Mutating a minibinder against lumazine synthase

The target is a bacterial 6,7-dimethyl-8-ribityllumazine synthase.

Target sequence: MARVIAARLDATSHRYAIVVSRFNEFITGKLLSGAIDALVRHGANESDITQVWTPGAWELPLAAQKLAGAGGVDGVIALGCVIRGATPHFDYIAAEVAKGLAQASMSTGVPISFGVLTTDSLEQAVERAGSKAGNKGADAALAAIEMVNLLRTLSSDAAR

Starting binder: SPEERAAIERLEARLRREGYPPDFLDEFMRMAAEQGLPDEMMIDVLESMLENHLARKRWEAQQ

Predicted starting complex, target first:
Amino acid sequence: MARVIAARLDATSHRYAIVVSRFNEFITGKLLSGAIDALVRHGANESDITQVWTPGAWELPLAAQKLAGAGGVDGVIALGCVIRGATPHFDYIAAEVAKGLAQASMSTGVPISFGVLTTDSLEQAVERAGSKAGNKGADAALAAIEMVNLLRTLSSDAAR
Amino acid sequence: SPEERAAIERLEARLRREGYPPDFLDEFMRMAAEQGLPDEMMIDVLESMLENHLARKRWEAQQ
């Protein structure tokens, strides 16, 4: 008999930090709006959501680790946008941000969801920062809700 | 369309009047023109920029 452990998308009484990069804010602002909407639609109060702005995506892991480690949030949502340009820095920034966020989550034990767009064009970024049905920020918020609840379940089941 | 272009012009002017950082606005307008972003997507982004900017100003005024 397979045992299935799955969490519900219920953010009631959750506390979140959203760490959002200012670089490409015309996209990340849309990601932020999508994330907040998703959290509130699933039961979070806006007063329990803290917005933290970083200069760019590069700074997201350090800020997320600091917020996750402080003990005041149930989850962190990291939002950024990197659009491919003429330099090789795009690939390094995207990879280092993803690795840094994963390491911050593992080291703190706090879910840190990945809402960083890495696209080849502005149009692709706009498309993925669109309405509630197609917003990467909203998707990151939903992942955070599920992970917060999943980890709570795993912690109580571990006592068995 | 001419209606959409007029909306873009009004949104850009409004953002400048409200003190939106001109460097950020100019960068978006440049990228959108260079990449041929459809007018309806430009309007969507500009409206979001304005809404977020006005919300930030309200928050700052309450501090």
């Amino acid at each position: 008999m397979a045992r299935v452990i799955a969490a519900r998308l219920d953010a009631t009484s959750h506390r979140y930090a959203i760490v959002v990069s200012r670089f490409n804010e015309f996209i990340t602002g849309k990601l932020l709006s999508g994330a907040i909407d998703a959290l509130v639609r699933h039961g979070a109060n806006e007063s329990d959501i803290t917005q933290v702005w970083t200069p760019g995506a590069w700074e997201l892991p350090l800020a997320a680790q600091k917020l996750a480690g402080a003990g005041g949030v149930d989850g962190v949502i990291a939002l950024g946008c990197v659009i491919r340009g003429a330099t090789p820095h795009f690939d390094y920034i995207a990879a280092e941000v993803a690795k840094g966020l994963a390491q911050a989550s593992m080291s703190t034990g706090v879910p840190i969801s990945f809402g960083v767009l890495t696209t080849d064009s502005l149009e692709q970024a706009v498309e993925r920062a669109g309405s509630k049905a197609g917003n990467k920020g909203a998707d990151a918020a939903l992942a955070a809700i599920e992970m917060v609840n999943l980890l709570r379940t795993l912690s109580s089941d571990a006592a068995r | 369309s001419p209606e959409e272009r007029a909306a873009i012009e009004r949104l850009e002017a409004r953002l400048r009047r409200e003190g939106y950082p001109p460097d950020f606005l100019d960068e978006f307008m440049r990228m959108a023109a260079e990449q041929g972003l459809p007018d309806e997507m430009m309007i969507d982004v500009l409206e979001s920029m304005l809404e977020n900017h006005l919300a930030r100003k309200r928050w700052e005024a309450q501090q």

Every structure here is a prediction, and the binding outcomes are computed from those structures rather than measured.

1. The first variant changes M to A at position 49 and N to R at position 52. It is predicted to bind far worse than the template, meaning the best design so far, here the starting binder. In the template's third helix, M49 rests against target F26 and N52 hydrogen bonds to the backbone of target G29. The variant has no reliable placement on the target, and either mutation could be responsible.

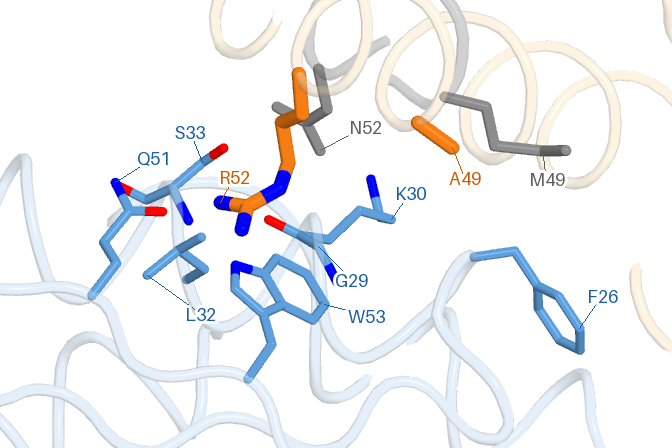
M to A at 49 and N to R at 52, overlaid on the template's pose near target F26, G29 and K30, with old side chains gray, new ones orange and target residues blue. Here and below, any dashes link polar atoms that lie close in one sampled model; some don't hold up in repeat predictions, and the text doesn't count them.

2. This variant has A to F at position 32 and L to Y at position 37. Next to the template, it is expected to bind far worse. A32, in the second helix, only grazes target L122, while L37, in the following loop, nestles against target L122, E123 and V126. Two added aromatic rings may crowd this corner, though the modelled complex is too uncertain to show it.

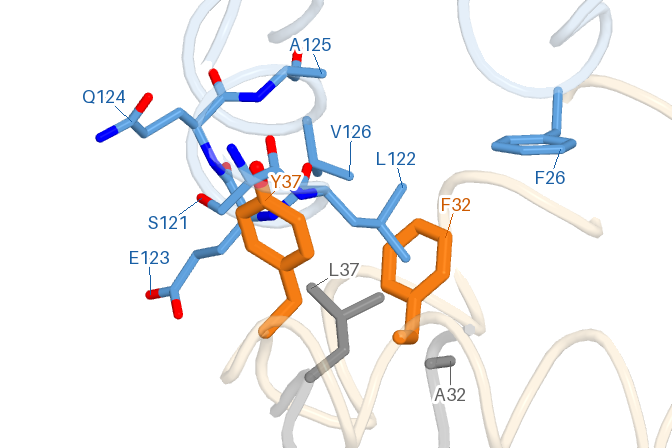
A to F at 32 and L to Y at 37, overlaid on the template's pose near target L122, E123 and V126.

3. Here M to A at position 49 comes alone. Predicted target engagement drops sharply. No dependable binding arrangement emerges, so this mutation is enough to account for the first variant's result. In this template, the long methionine seems to give target F26 hydrophobic cover that a methyl group cannot replace.

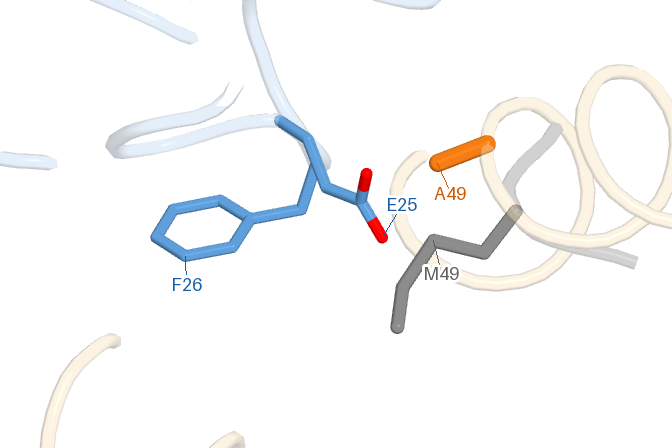
M to A at 49, overlaid on the template's pose near target E25 and F26.

4. Now, with L to I at position 15 and N to R at position 52, predicted binding gets better. Position 15, in the first helix, has no consistent target contact with either side chain. R52 trades asparagine's backbone hydrogen bond for a salt bridge to target E25, while still lying against G29. That charge pairing is a plausible source of the gain, although the mutations are not tested separately. Both carry forward into the new template.

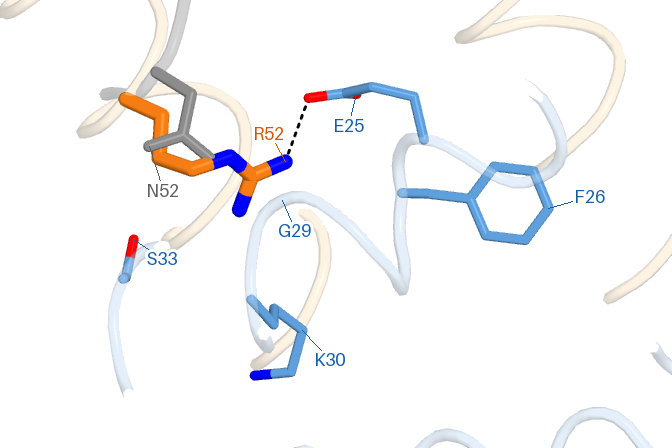
N to R at 52, with target E25, G29 and K30.

5. Next come Q to E at position 35 and L to V at position 37. Together they are predicted to destabilize the complex severely. The template's Q35 hydrogen bonds to the backbone of target L122. Glutamate lacks glutamine's donor group and brings negative charge near target E123, while valine has less reach than leucine. Either might matter, but the variant cannot be placed with confidence.

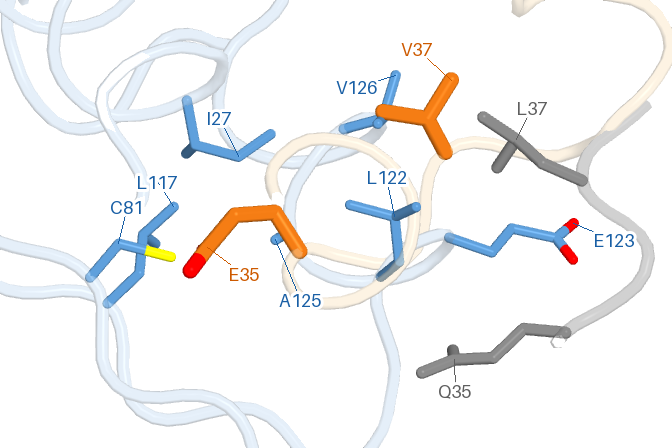
Q to E at 35 and L to V at 37, overlaid on the template's pose near target L122, E123 and V126.

6. With M to L at position 31 and L to I at position 37, predicted affinity is far lower. The template's M31 reaches from the second helix to target F26, A86 and L122, and L37 also leans on L122. Both replacements stay hydrophobic but change the branching, so shape may count as much as greasiness here. The model settles on no clear complex, and neither mutation can be singled out.

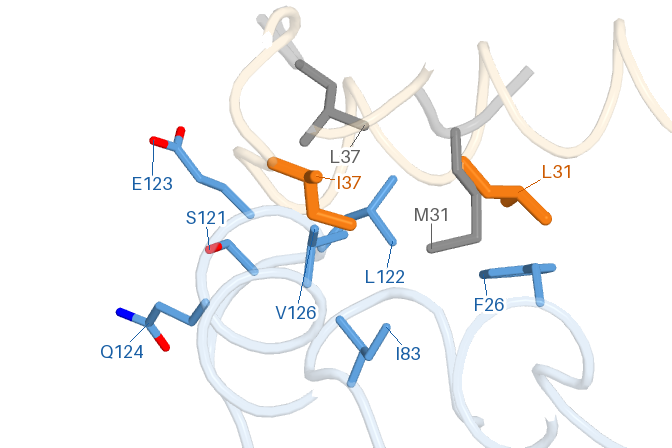
M to L at 31 and L to I at 37, overlaid on the template's pose near target F26, I83, L122 and V126.

7. Changing S to E at position 48 makes the binder a much weaker partner in the prediction. S48 sits in the third helix against target K30. Glutamate keeps that contact and adds a hydrogen bond to target S33, but no salt bridge to the lysine appears. The binder also shifts, and its M49 comes away from target F26. The new polar bond apparently does not repay the disturbed packing.

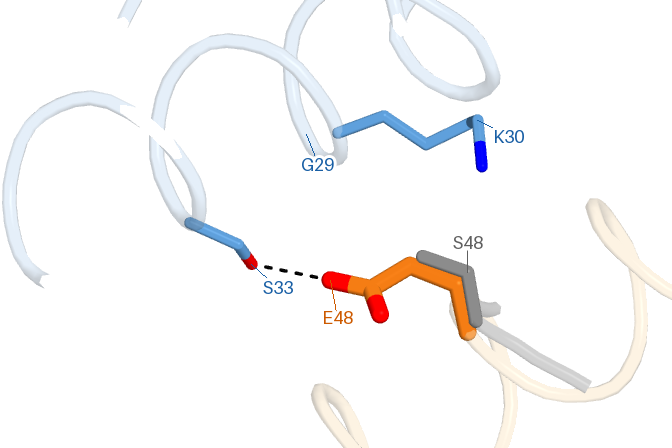
S to E at 48, with target G29, K30 and S33.

8. Compared with the template, the variant with L to M at position 37 is expected to bind far worse. Leucine's fit against target L122, E123 and V126 gives way to an uncertain binding arrangement. This time position 37 changes alone, and even a hydrophobic residue of similar size cannot stand in. That suggests a need for leucine's particular shape, which would also fit the variants carrying Y, V and I here.

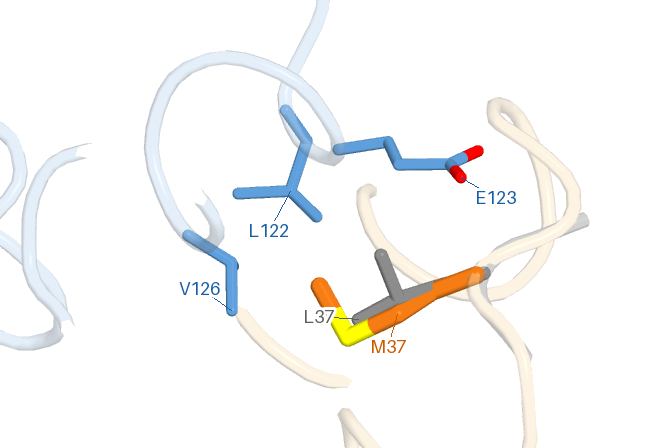
L to M at 37, overlaid on the template's pose near target L122, E123 and V126.

9. For F to Y at position 28, modelled target engagement is reduced. F28, in the second helix, spans target F26 and L122. Tyrosine holds on to F26 but loses L122. Its hydroxyl is probably awkward in this nonpolar spot, where burying a polar group without a partner carries a cost.

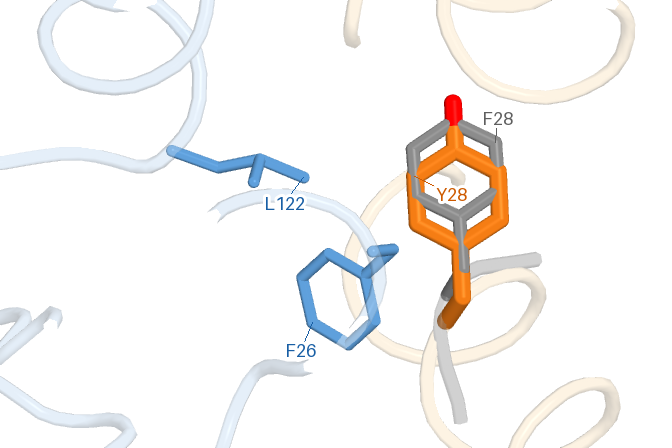
F to Y at 28, with target F26 and L122.

10. When it comes to A to K at position 32, predicted binding gets much worse. Alanine just brushes target L122, and the lysine variant finds no convincing placement. A long, charged side chain is likely a poor match for this hydrophobic neighborhood. A light contact need not mean there is room to spare.

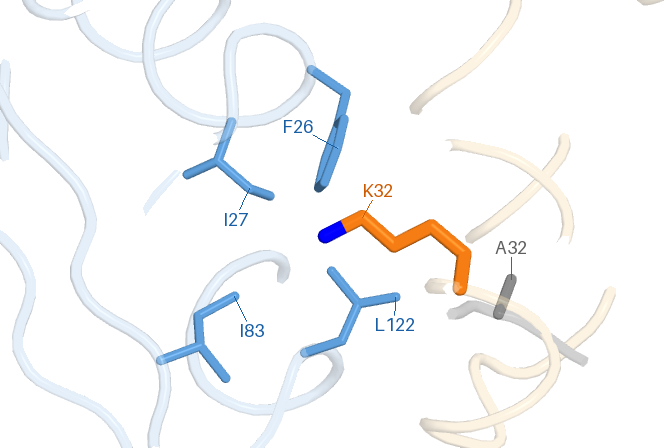
A to K at 32, overlaid on the template's pose near target F26, I83 and L122.

11. This variant pairs Y to S at position 20 with R to I at position 52. The computed result is a far less stable complex. Y20, in the loop after the first helix, hydrogen bonds to target E25, whereas serine makes no lasting contact. I52 still touches target G29 but cannot form the salt bridge to E25. Elsewhere, binder E27 meets target F26 and binder S48 hydrogen bonds to target K30, while binder M31 leaves target L122. Stripping these polar partners from E25 is a likely cause, though the share of each mutation is unknown.

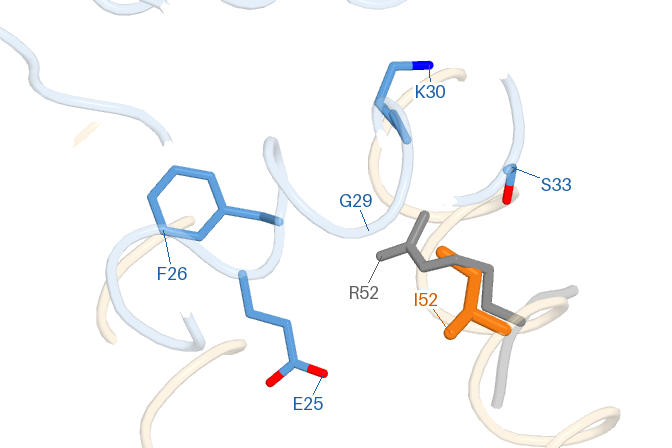
R to I at 52, with target E25, G29 and K30.

12. With Y to A at position 20 and F to Y at position 24, expected affinity is lower. Alanine gives up the hydrogen bond to target E25. F24, in the second helix, lies against target R22 and E25, and tyrosine keeps only E25. Binder M31 again loses target L122. Both variants lacking Y20 share that loss, hinting that Y20 helps seat the binder, but each has a second mutation.

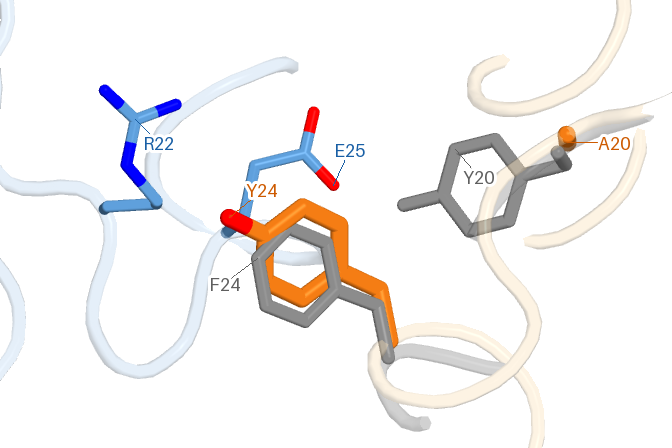
Y to A at 20 and F to Y at 24, with target R22 and E25.

13. Swapping R to E at position 52 is predicted to make binding far worse. Glutamate stays against target G29 and gains a hydrogen bond to target S33, but the salt bridge is gone and a negative charge now sits near target E25. This single change supports the idea that positive charge suits the position. As at position 48, reaching S33 does not compensate.

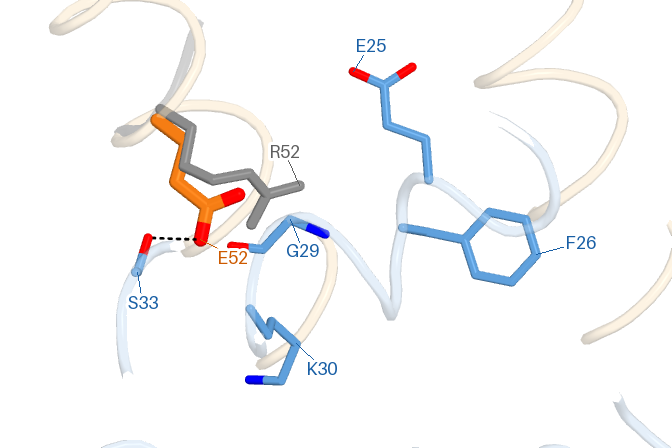
R to E at 52, with target E25, G29 and S33.

14. Beside the template, a variant with F to Y at position 28 and Q to M at position 35 binds far worse in the prediction. Its position on the target is unresolved. Tyrosine alone has already cost a contact with target L122, and methionine cannot make glutamine's hydrogen bond to that residue's backbone. The steeper drop suggests that Q35 matters too, at least alongside Y28.

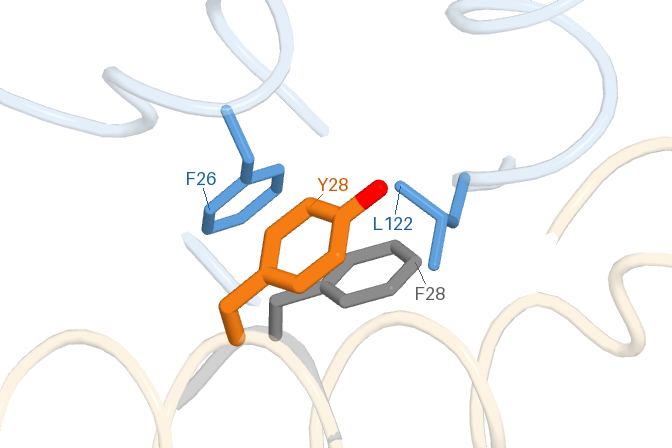
F to Y at 28, overlaid on the template's pose near target F26 and L122.

15. With F to G at position 24, predicted target engagement improves. The ring's contacts with target R22 and E25 vanish, and glycine only skims target F26. The contacts do not explain the gain, and glycine usually weakens a helix. Perhaps an aromatic ring, whether F or Y, hinders the fit beside these charged residues. This variant becomes the template.

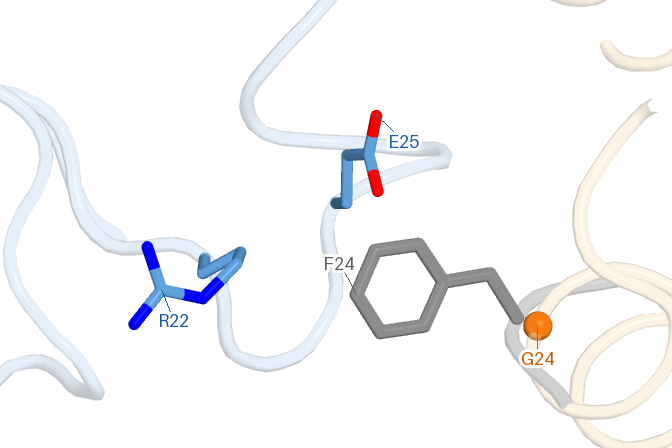
F to G at 24, with target R22 and E25.

16. Now, with S to G at position 1 and M to A at position 49, computed binding gets better. Neither residue at position 1 holds a target contact. A49 still touches target F26, and binder Y20, L25 and L46 now close around that ring, while binder M31 lets go of it. Alanine had the opposite predicted effect in the starting binder, but this template carries I15, G24 and R52. Smaller residues at both 24 and 49 may let F26 settle among new neighbors, though a role for G1 cannot be excluded. Both mutations join the template.

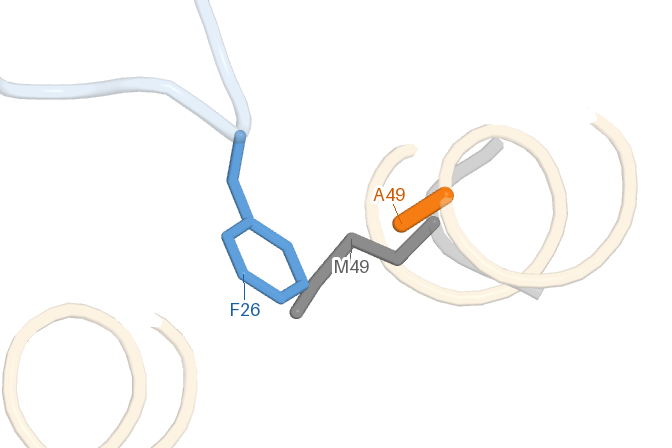
M to A at 49, with target F26.

17. The mutation L to R at position 46 is predicted to destabilize the complex greatly. L46, in the third helix, is part of the new lining around target F26. With arginine, no trustworthy complex is modelled. Pushing a charge into this hydrophobic pocket probably spoils it, and may disturb the binder's own core.

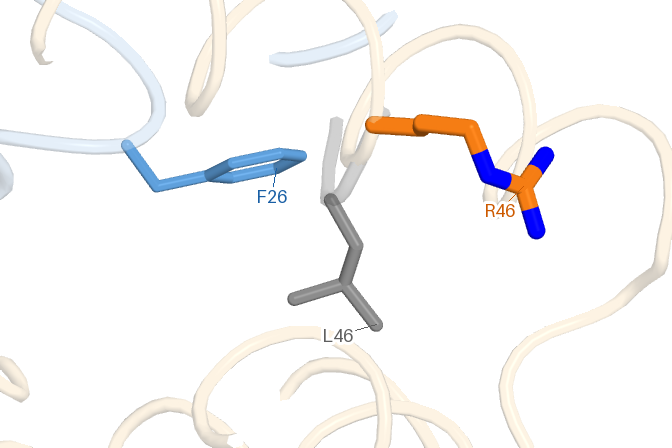
L to R at 46, overlaid on the template's pose near target F26.

18. For A to P at position 32, predicted affinity is much lower. Proline presses more fully on target L122, as does binder Q35, but binder F28 loses its hold there. Proline also lacks the backbone hydrogen that a helix relies on, so it may distort the second helix. Like F and K here, it seems hard to accommodate where alanine fits.

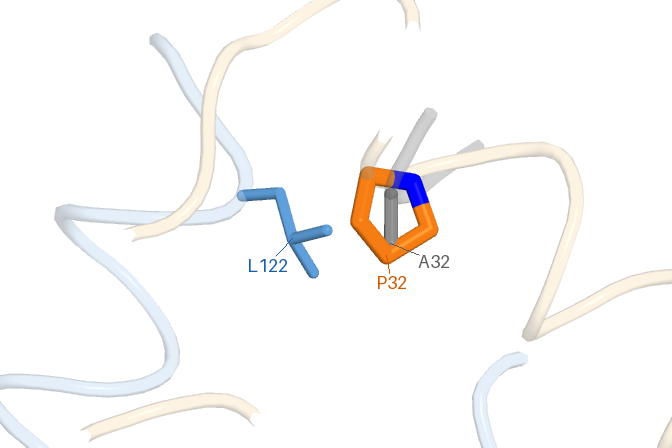
A to P at 32, with target L122.

The best design overall is variant 16, with a confidently modelled interface and far better predicted binding than the start. It carries S to G at position 1, L to I at 15, F to G at 24, M to A at 49 and N to R at 52.

Final binder: GPEERAAIERLEARIRREGYPPDGLDEFMRMAAEQGLPDEMMIDVLESALERHLARKRWEAQQ

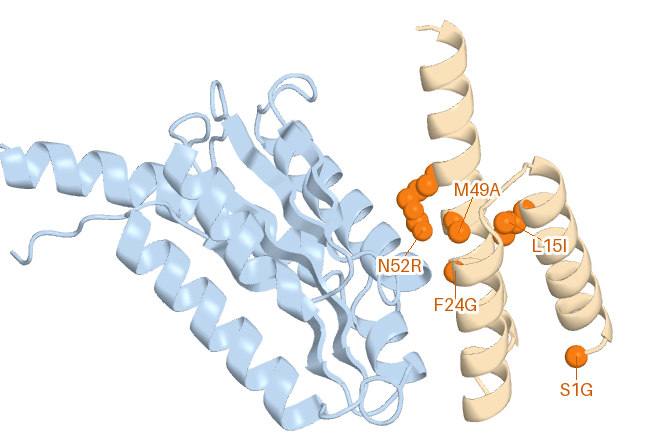
The final complex, with the target pale blue, the binder pale orange and side chains that differ from the start as orange spheres.

What the predictions favor against this target is close hydrophobic packing around its F26 and L122. Binder Y20, L25, F28, V45, L46 and A49 surround F26. Binder F28, M31 and L37 cover L122, and Q35 hydrogen bonds to its backbone. Binder L37, P38 and M41 extend the interface along the target helix bearing E123, V126 and E127. Shape appears to matter, with leucine preferred at 37, phenylalanine at 28 and alanine at 32. Glycine is favored at 24, while alanine at 49 is favored only alongside the other retained mutations.

At the polar edge, the models favor keeping binder Y20 as a hydrogen bond partner for target E25, and binder D44 and the small S48 against target K30. Arginine is the preferred residue at 52, although in the final model it rests on target G29 without the earlier salt bridge. The predictions argue against glutamate at 48 or 52, arginine at 46, a hydroxyl on the ring at 28, bulk or proline at 32, and even conservative swaps at 37.